Student: The site has a helix-borne glutamate that pairs with arginines from separate loops of the starting nanobody. It belongs to our target, a 4'-phosphopantetheinyl transferase domain-containing protein from Eubacteriales.

The target sequence is MTGIDVADVNRIERLLKYNPTFLDSLFCAEEKEYLALRGNNPETIAEFLSLKEAALKALDAREKSDGYSLVEVRVLPNGRHGLVLKGEFRDKKVSASIFHTENNAVAVAETAEN

The starting nanobody is QVQLQESGGGLVQAGGSLRLSCAASRSLGRGVVLNWYRQPPGMQRELVATILPRDITNYADSVKGRFTISRDRARNTVYLQMNSLKPEDTGVYYCNAESLFLRPGDEEDYWGQGTQVTVSS

Co-folded model of the target and the binder:
Amino acid sequence: MTGIDVADVNRIERLLKYNPTFLDSLFCAEEKEYLALRGNNPETIAEFLSLKEAALKALDAREKSDGYSLVEVRVLPNGRHGLVLKGEFRDKKVSASIFHTENNAVAVAETAEN
Amino acid sequence: QVQLQESGGGLVQAGGSLRLSCAASRSLGRGVVLNWYRQPPGMQRELVATILPRDITNYADSVKGRFTISRDRARNTVYLQMNSLKPEDTGVYYCNAESLFLRPGDEEDYWGQGTQVTVSS
């Protein structure tokens, strides 16, 4: 199953500026630690967010309001993004790719099986 | 398209309470930030309260401890409970929804038409 999502960098920048708990609403401690190392820049936040949402779509998890706690992003030593699946998705496999335009992060995710 | 409809405004004495409701015409999903704004007479619209994903809330300093934003996901409704109202809380209150994502067929921002709140001394 395929999931696609596009996160708006400018909107994320504004929300981060005006909502001090914005990152807490979306990310676990390990994700926030990495984002902080990148200066909490809105582009990296958009990448993580689009990856999480695309992965949840590929898992057919549209109805999961707590879904952001079930998919966590990691940056691997080679610079690529990996996904850690939690809870009911722990035994699933999802691969994802991300790319940028100037104002957007775009993620595509696929389940490894039917 | 999502439509937002506010209700619950009215005239109230200072010290009183009102509860505003904002009904969405369909489910908004998990990646949405919900806001209440107000526009005092002759002034610019100002942010009052926000509910973020996972129901984390934020408030303007002028309303902290008096106002509470909440949501009922089953009813697609956002609430603003306003207690200990003051004349300076007078204004038109607007519900707003912002999606974190760009999606076909959806607007980035949705606004209601507003509901009048008047607090008399």

With each chain numbered sequentially, how do they meet?

Tutor: That glutamate is the target's Glu53, and its partners are the binder's Arg30 in CDR1 and Arg103 in CDR3. CDR2 lies against the target's Asn19 to Leu26, while CDR3 also reaches the strand from Asp5 to Asp8. Every structure and binding effect here is a model's prediction, with nothing measured. All edits are to the binder, and each round is compared with the incumbent, the best design so far.

Student: What does glutamate 108 to valine do in CDR3?

Tutor: Predicted affinity is about the same, so the starting design stays. Glu108 forms a salt bridge with the target's Arg11 but sits near the like-charged Asp8. Valine gives up both attraction and repulsion, which may cancel, and the binder's Glu98 picks up Arg11.

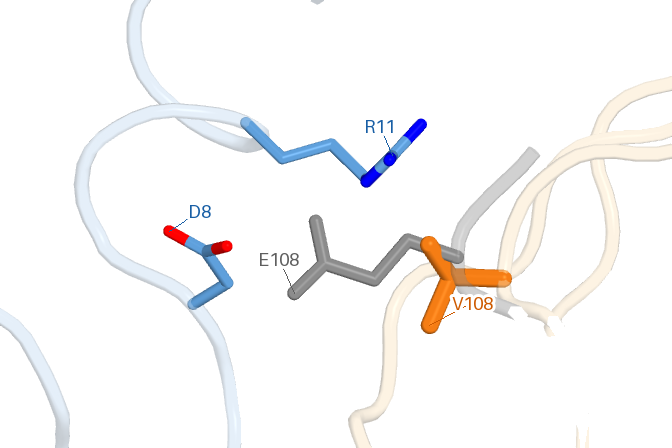
Glutamate 108 to valine beside Asp8 and Arg11, with the old side chain gray, the new one orange and target residues blue. Only one of the repeated predictions is pictured each time, with dashes for its possible hydrogen bonds; the text follows the consensus of the predictions, so the two can differ.

Student: And glycine 31 to asparagine in CDR1, with leucine 52 to phenylalanine in CDR2?

Tutor: The pair is predicted to weaken binding greatly. Gly31 only grazes the target's Tyr68, while Leu52 rests against its Asn19, Phe22 and Ser25. The edited binder has no reliable placement, so neither new contacts nor blame can be assigned.

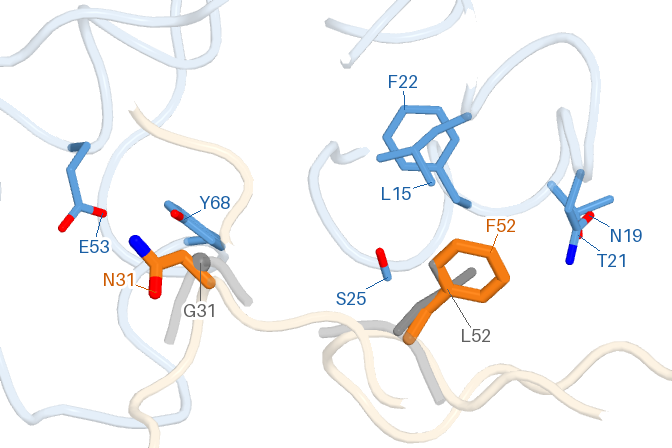
Glycine 31 to asparagine and leucine 52 to phenylalanine, with target residues including Asn19, Phe22, Ser25 and Tyr68.

Student: What about arginine 30 to lysine?

Tutor: Predicted affinity is far lower. Arg30 pairs with the target's Glu53, lies against its Leu56 and Tyr68, and hydrogen bonds to the backbone of Ala61, Arg62 and Lys64. Lysine keeps the salt bridge but loses Leu56, Ala61 and Lys64. Charge alone seems insufficient: arginine's broad guanidinium group can donate hydrogen bonds in more directions.

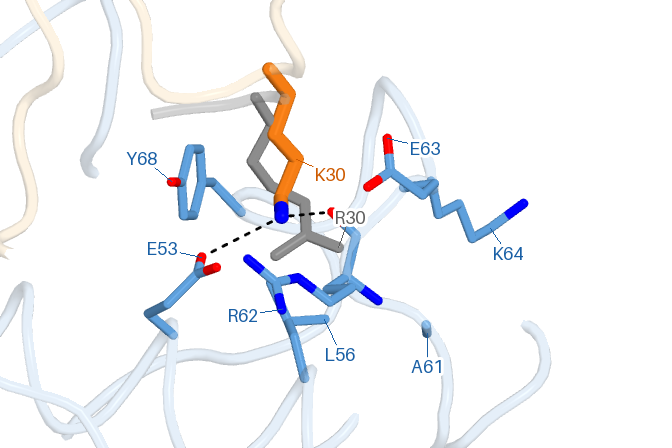
Arginine 30 to lysine, with the target's Glu53, Leu56, Ala61 to Lys64 and Tyr68.

Student: How does serine 99 to histidine fare in CDR3?

Tutor: Predicted binding is essentially unchanged. Both residues hydrogen bond to the target's Arg11 through their own backbone, which probably makes the side chain secondary.

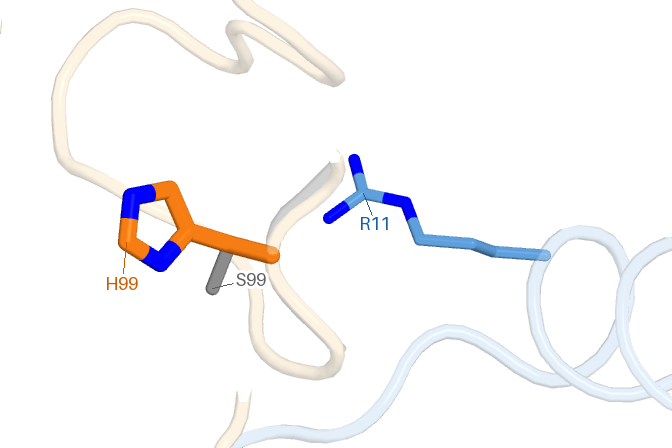
Serine 99 to histidine beside the target's Arg11.

Student: And leucine 52 to isoleucine?

Tutor: This design is predicted to bind much worse. Isoleucine keeps the target's Phe22 and Ser25 but loses Asn19, and the binder's neighbouring Pro53 comes off Ser25. The two side chains are isomers, so branching closer to the backbone may spoil the fit.

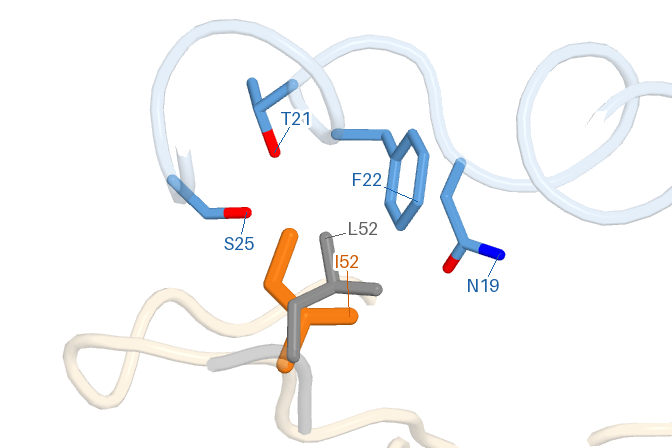
Leucine 52 to isoleucine, with the target's Asn19, Thr21, Phe22 and Ser25.

Student: Next door, what about proline 53 to tyrosine?

Tutor: Predicted affinity is lower. Proline sits against the target's Ser25 and Leu26. Tyrosine keeps those and adds packing and hydrogen bonds to the backbone from Ser65 to Tyr68. The contacts do not explain the decline, but they show that touching more need not help.

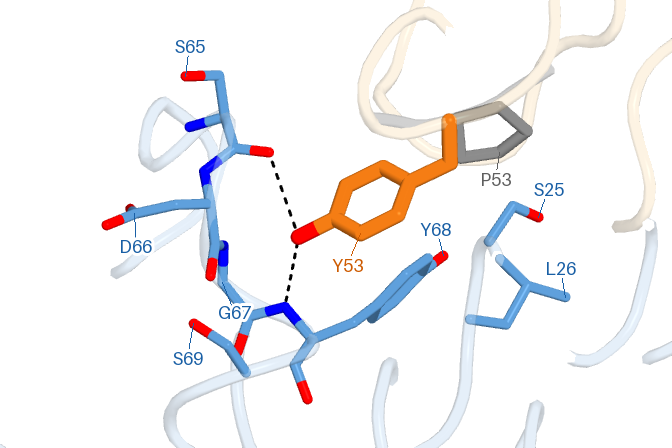
Proline 53 to tyrosine, with the target's Ser25, Leu26 and Ser65 to Ser69.

Student: What happens with arginine 30 to proline?

Tutor: It is predicted to weaken binding sharply. Proline, which has no charge or hydrogen bond donor, merely rests against the target's Glu63 and Ser65. The Glu53 salt bridge and the bonds to the target's backbone vanish, and CDR3 loses some packing too.

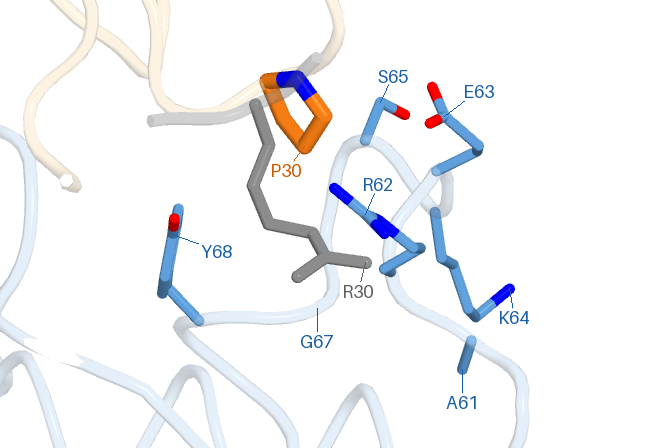
Arginine 30 to proline, with the target's Ala61 to Ser65, Gly67 and Tyr68.

Student: Suppose the charge is reversed, with glutamate 108 to arginine?

Tutor: Predicted affinity holds level. Arginine pairs with the target's Asp8 but now faces the like-charged Arg11. With opposite charges so close together, either sign probably gains a partner at the price of a repulsion.

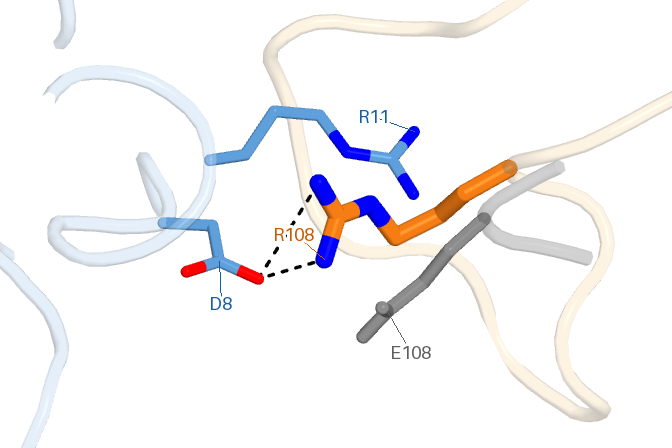
Glutamate 108 to arginine beside the target's Asp8 and Arg11.

Student: And aspartate 109 to serine, also in CDR3?

Tutor: It makes no real difference to predicted binding. Aspartate only brushes the target's Arg11 and serine makes no lasting contact, so there appears to be little to lose.

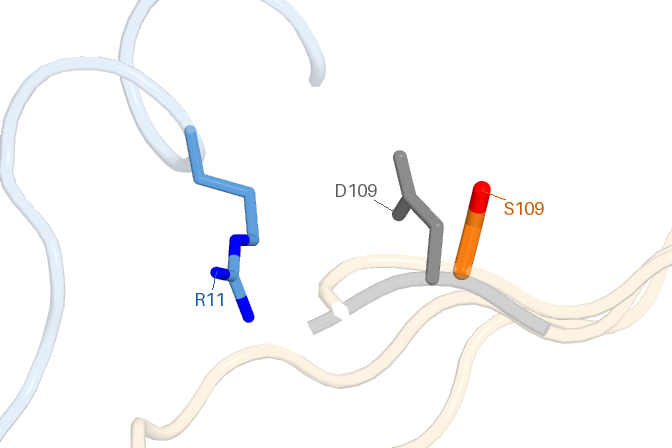
Aspartate 109 to serine near the target's Arg11.

Student: In CDR2, what does isoleucine 56 to leucine do?

Tutor: It is predicted to strengthen binding, and this design becomes the incumbent. Leucine keeps the target's Asp24 and Ser25 and lets go of Thr21. Meanwhile the binder's Leu100 gains a backbone hydrogen bond with the target's Asp8. The benefit may be indirect, through how the whole binder settles.

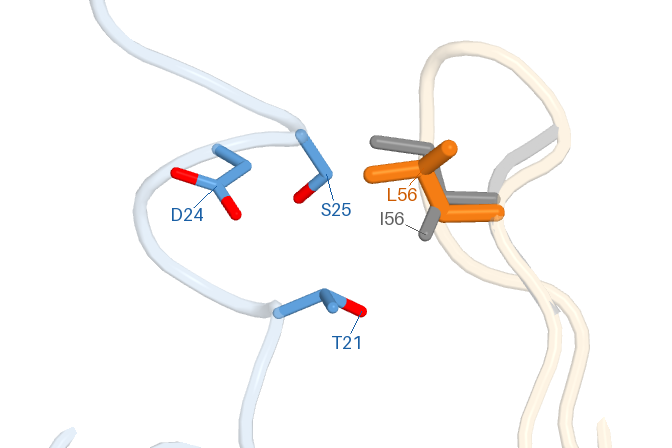
Isoleucine 56 to leucine, with the target's Thr21, Asp24 and Ser25.

Student: With that carried forward, what about proline 53 to leucine?

Tutor: The design is predicted to bind about as well, and the incumbent stays. Leucine preserves the packing on the target's Ser25 and Leu26 and adds Tyr68. This spot seems to accept a moderate aliphatic side chain more readily than tyrosine's large ring.

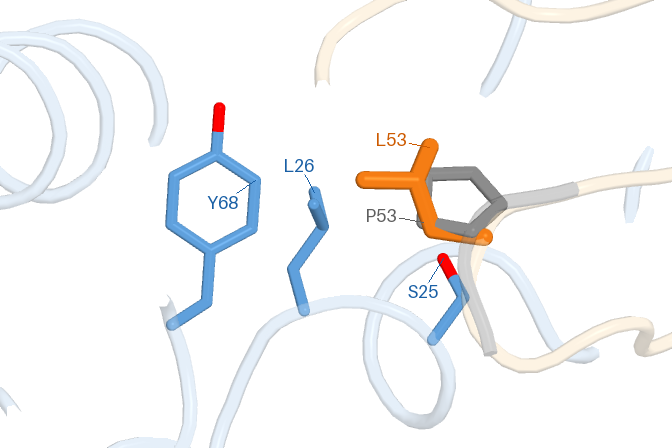
Proline 53 to leucine, with the target's Ser25, Leu26 and Tyr68.

Student: And arginine 54 to valine, in the same loop?

Tutor: Predicted affinity is lower. In the incumbent, arginine only skims the target's Asp24, Ser25, Phe27 and Ser69, whereas valine settles against Ser25. Losing a positive charge near Asp24 might matter, but such light contacts leave the cause uncertain.

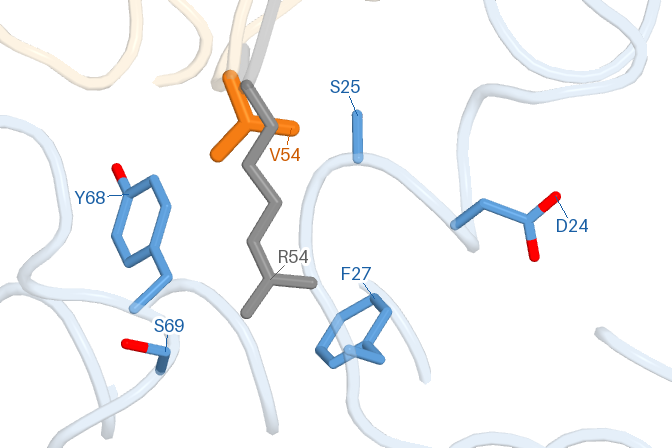
Arginine 54 to valine, with the target's Asp24, Ser25, Phe27, Tyr68 and Ser69.

Student: What comes of leucine 52 to phenylalanine with leucine 56 to serine?

Tutor: Together they are predicted to bind far worse. Phenylalanine retains the target's Asn19, Phe22 and Ser25 but loses Thr21. Serine drops Asp24 and scarcely reaches Ser25, which the binder's Pro53 also leaves. CDR2 seems to sit less snugly, though the edits' shares cannot be separated.

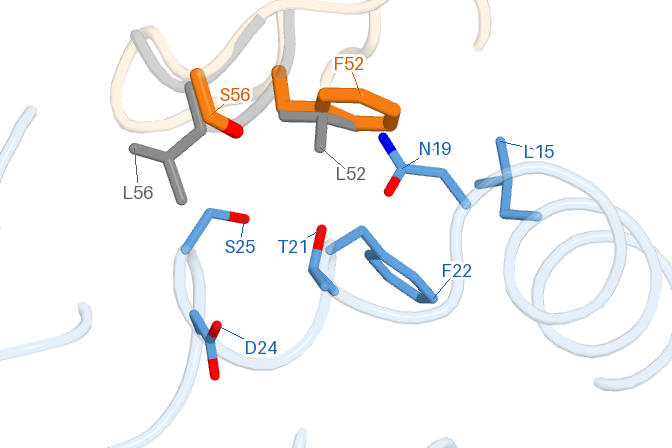
Leucine 52 to phenylalanine and leucine 56 to serine, with target residues including Asn19, Thr21, Phe22, Asp24 and Ser25.

Student: How about arginine 54 to serine with leucine 100 to glycine in CDR3?

Tutor: The combination is predicted to weaken binding. Serine lies against the target's Ser25. Glycine keeps the backbone bond to Asp8 but abandons the hydrophobic patch of Phe22, Leu26 and Leu49 that leucine covers. That plausibly costs something, but replacing Arg54 alone is also unfavorable, so either edit could be responsible.

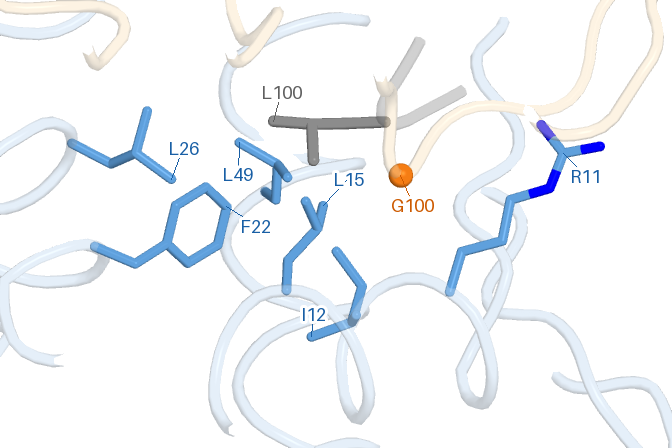
Leucine 100 to glycine, with target residues including Phe22, Leu26 and Leu49.

Student: And glutamate 108 to glutamine?

Tutor: Predicted affinity is higher, making this the new incumbent. The neutral amide gives up the salt bridge to the target's Arg11 but stays in contact with it, and turns the repulsion from Asp8 into a hydrogen bond. The binder's Arg103 also gains a salt bridge to Asp5. Valine offers no such hydrogen bond and arginine brings its own repulsion, so being polar yet uncharged is probably the advantage.

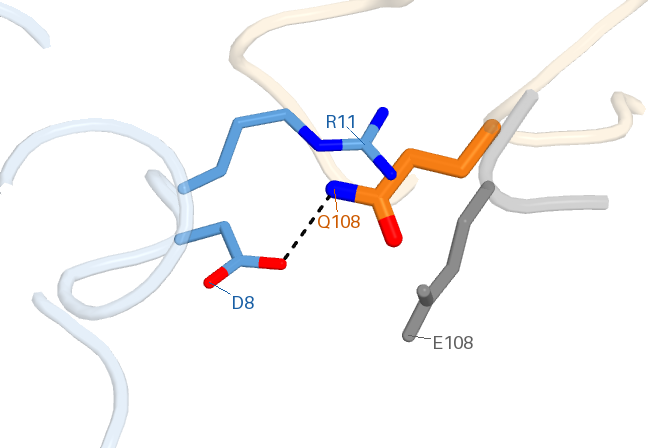
Glutamate 108 to glutamine beside the target's Asp8 and Arg11.

Student: What about leucine 102 to valine with aspartate 106 to glutamate, both in CDR3?

Tutor: This design is predicted to bind better, and both edits enter the incumbent. Valine keeps leucine's packing and backbone hydrogen bond with the target's Val6 and adds contact with Asp8. The binder's Phe101 gains Val6, though Gln108 leaves Arg11. Neither acid at position 106 touches the target steadily. Valine favors an extended backbone, which may suit pairing with this strand, but neither edit is tested alone.

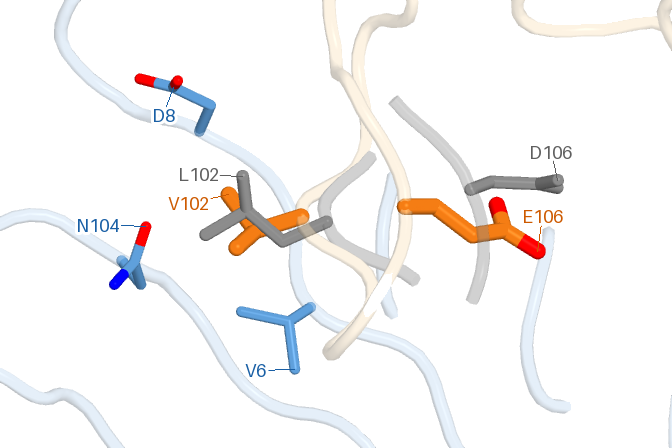
Leucine 102 to valine and aspartate 106 to glutamate, with the target's Val6, Asp8 and Asn104.

Student: Back in CDR2, how do leucine 52 to valine and threonine 57 to aspartate fare?

Tutor: Predicted affinity is lower. Valine touches the same target residues as leucine, and position 57 only grazes Thr21 either way. The binder's Asn58 trades its hydrogen bond to the target's Tyr18 backbone for one to Thr21, and Leu100 loses Leu26. The shorter valine may shift the fit, but the added charge could also contribute.

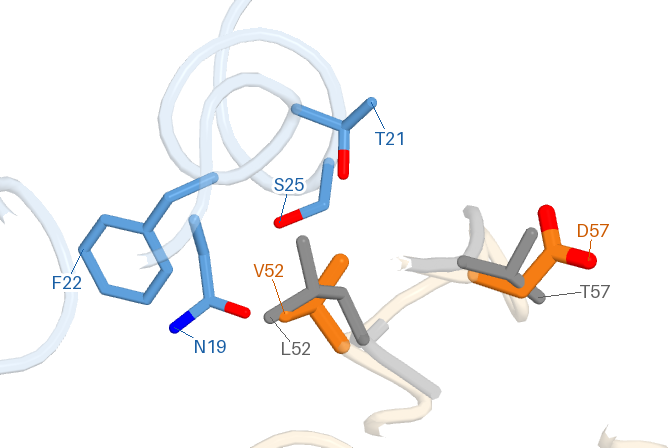
Leucine 52 to valine and threonine 57 to aspartate, with the target's Asn19, Thr21, Phe22 and Ser25.

Student: And arginine 30 to glycine?

Tutor: Binding is predicted to weaken. Glycine hardly reaches the target's Arg62 and Tyr68, and the Glu53 salt bridge, the packing and the bonds to the target's backbone all go. As with lysine and proline, the likely cause is losing arginine's combination of reach, charge and hydrogen bonding.

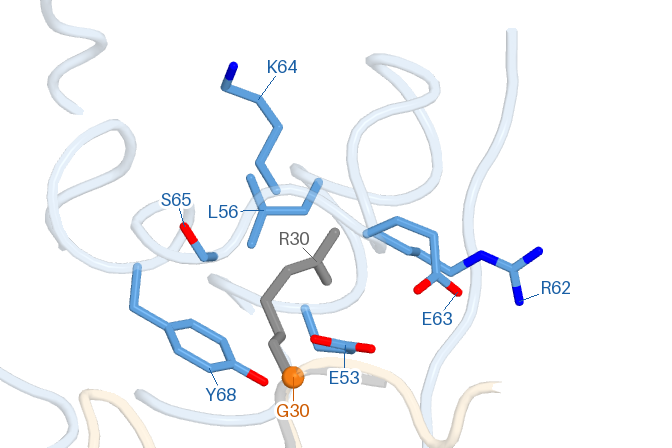
Arginine 30 to glycine, with the target's Glu53, Leu56, Arg62 to Ser65 and Tyr68.

Student: What does leucine 56 to glycine do?

Tutor: Predicted affinity is much the same, so the incumbent stands. Glycine gives up the target's Asp24 and Ser25 and just brushes Thr21, while the binder's Arg30 and Gln108 gain contacts. Leucine's own packing thus seems dispensable, and its earlier advantage may have come from removing isoleucine.

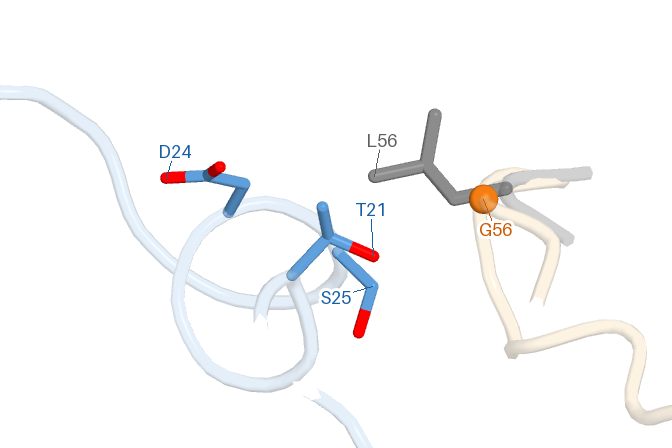
Leucine 56 to glycine, with the target's Thr21, Asp24 and Ser25.

Student: Which design is best overall?

Tutor: The one combining isoleucine 56 to leucine, leucine 102 to valine, aspartate 106 to glutamate and glutamate 108 to glutamine. It is predicted to bind far better than the start, with a confidently modelled interface.

Its sequence is QVQLQESGGGLVQAGGSLRLSCAASRSLGRGVVLNWYRQPPGMQRELVATILPRDLTNYADSVKGRFTISRDRARNTVYLQMNSLKPEDTGVYYCNAESLFVRPGEEQDYWGQGTQVTVSS

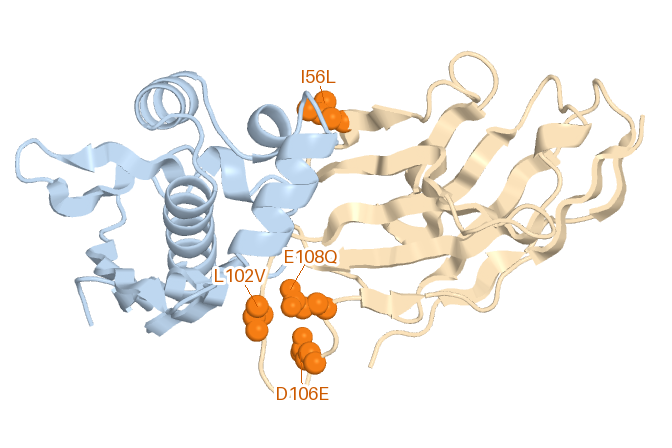
The whole final complex, with the target pale blue, the binder pale orange and side chains that differ from the start as orange spheres.

Student: So what does this target want from a binder?

Tutor: The predictions favor arginine at binder position 30, reaching the target's Glu53 and the nearby loop backbone, and leucine at 52 against its Phe22 and Ser25. They favor keeping Arg54, and a neutral amide at 108 by the target's Asp8 and Arg11.

In CDR3, the preferred design lays Leu100 on the hydrophobic patch and runs its backbone along the target's strand, with Val102 bonded to Val6. Phe101 packs on the target's Ala7 and Leu49, and Arg103 pairs with its Asp5 and Glu53, though these two binder residues are never varied.

Binder positions 99 and 109 look tolerant, and 56 accepts leucine or glycine. The predictions argue against replacing Arg30, even with lysine, against reshaping Leu52, and against tyrosine at 53, whatever contacts it adds.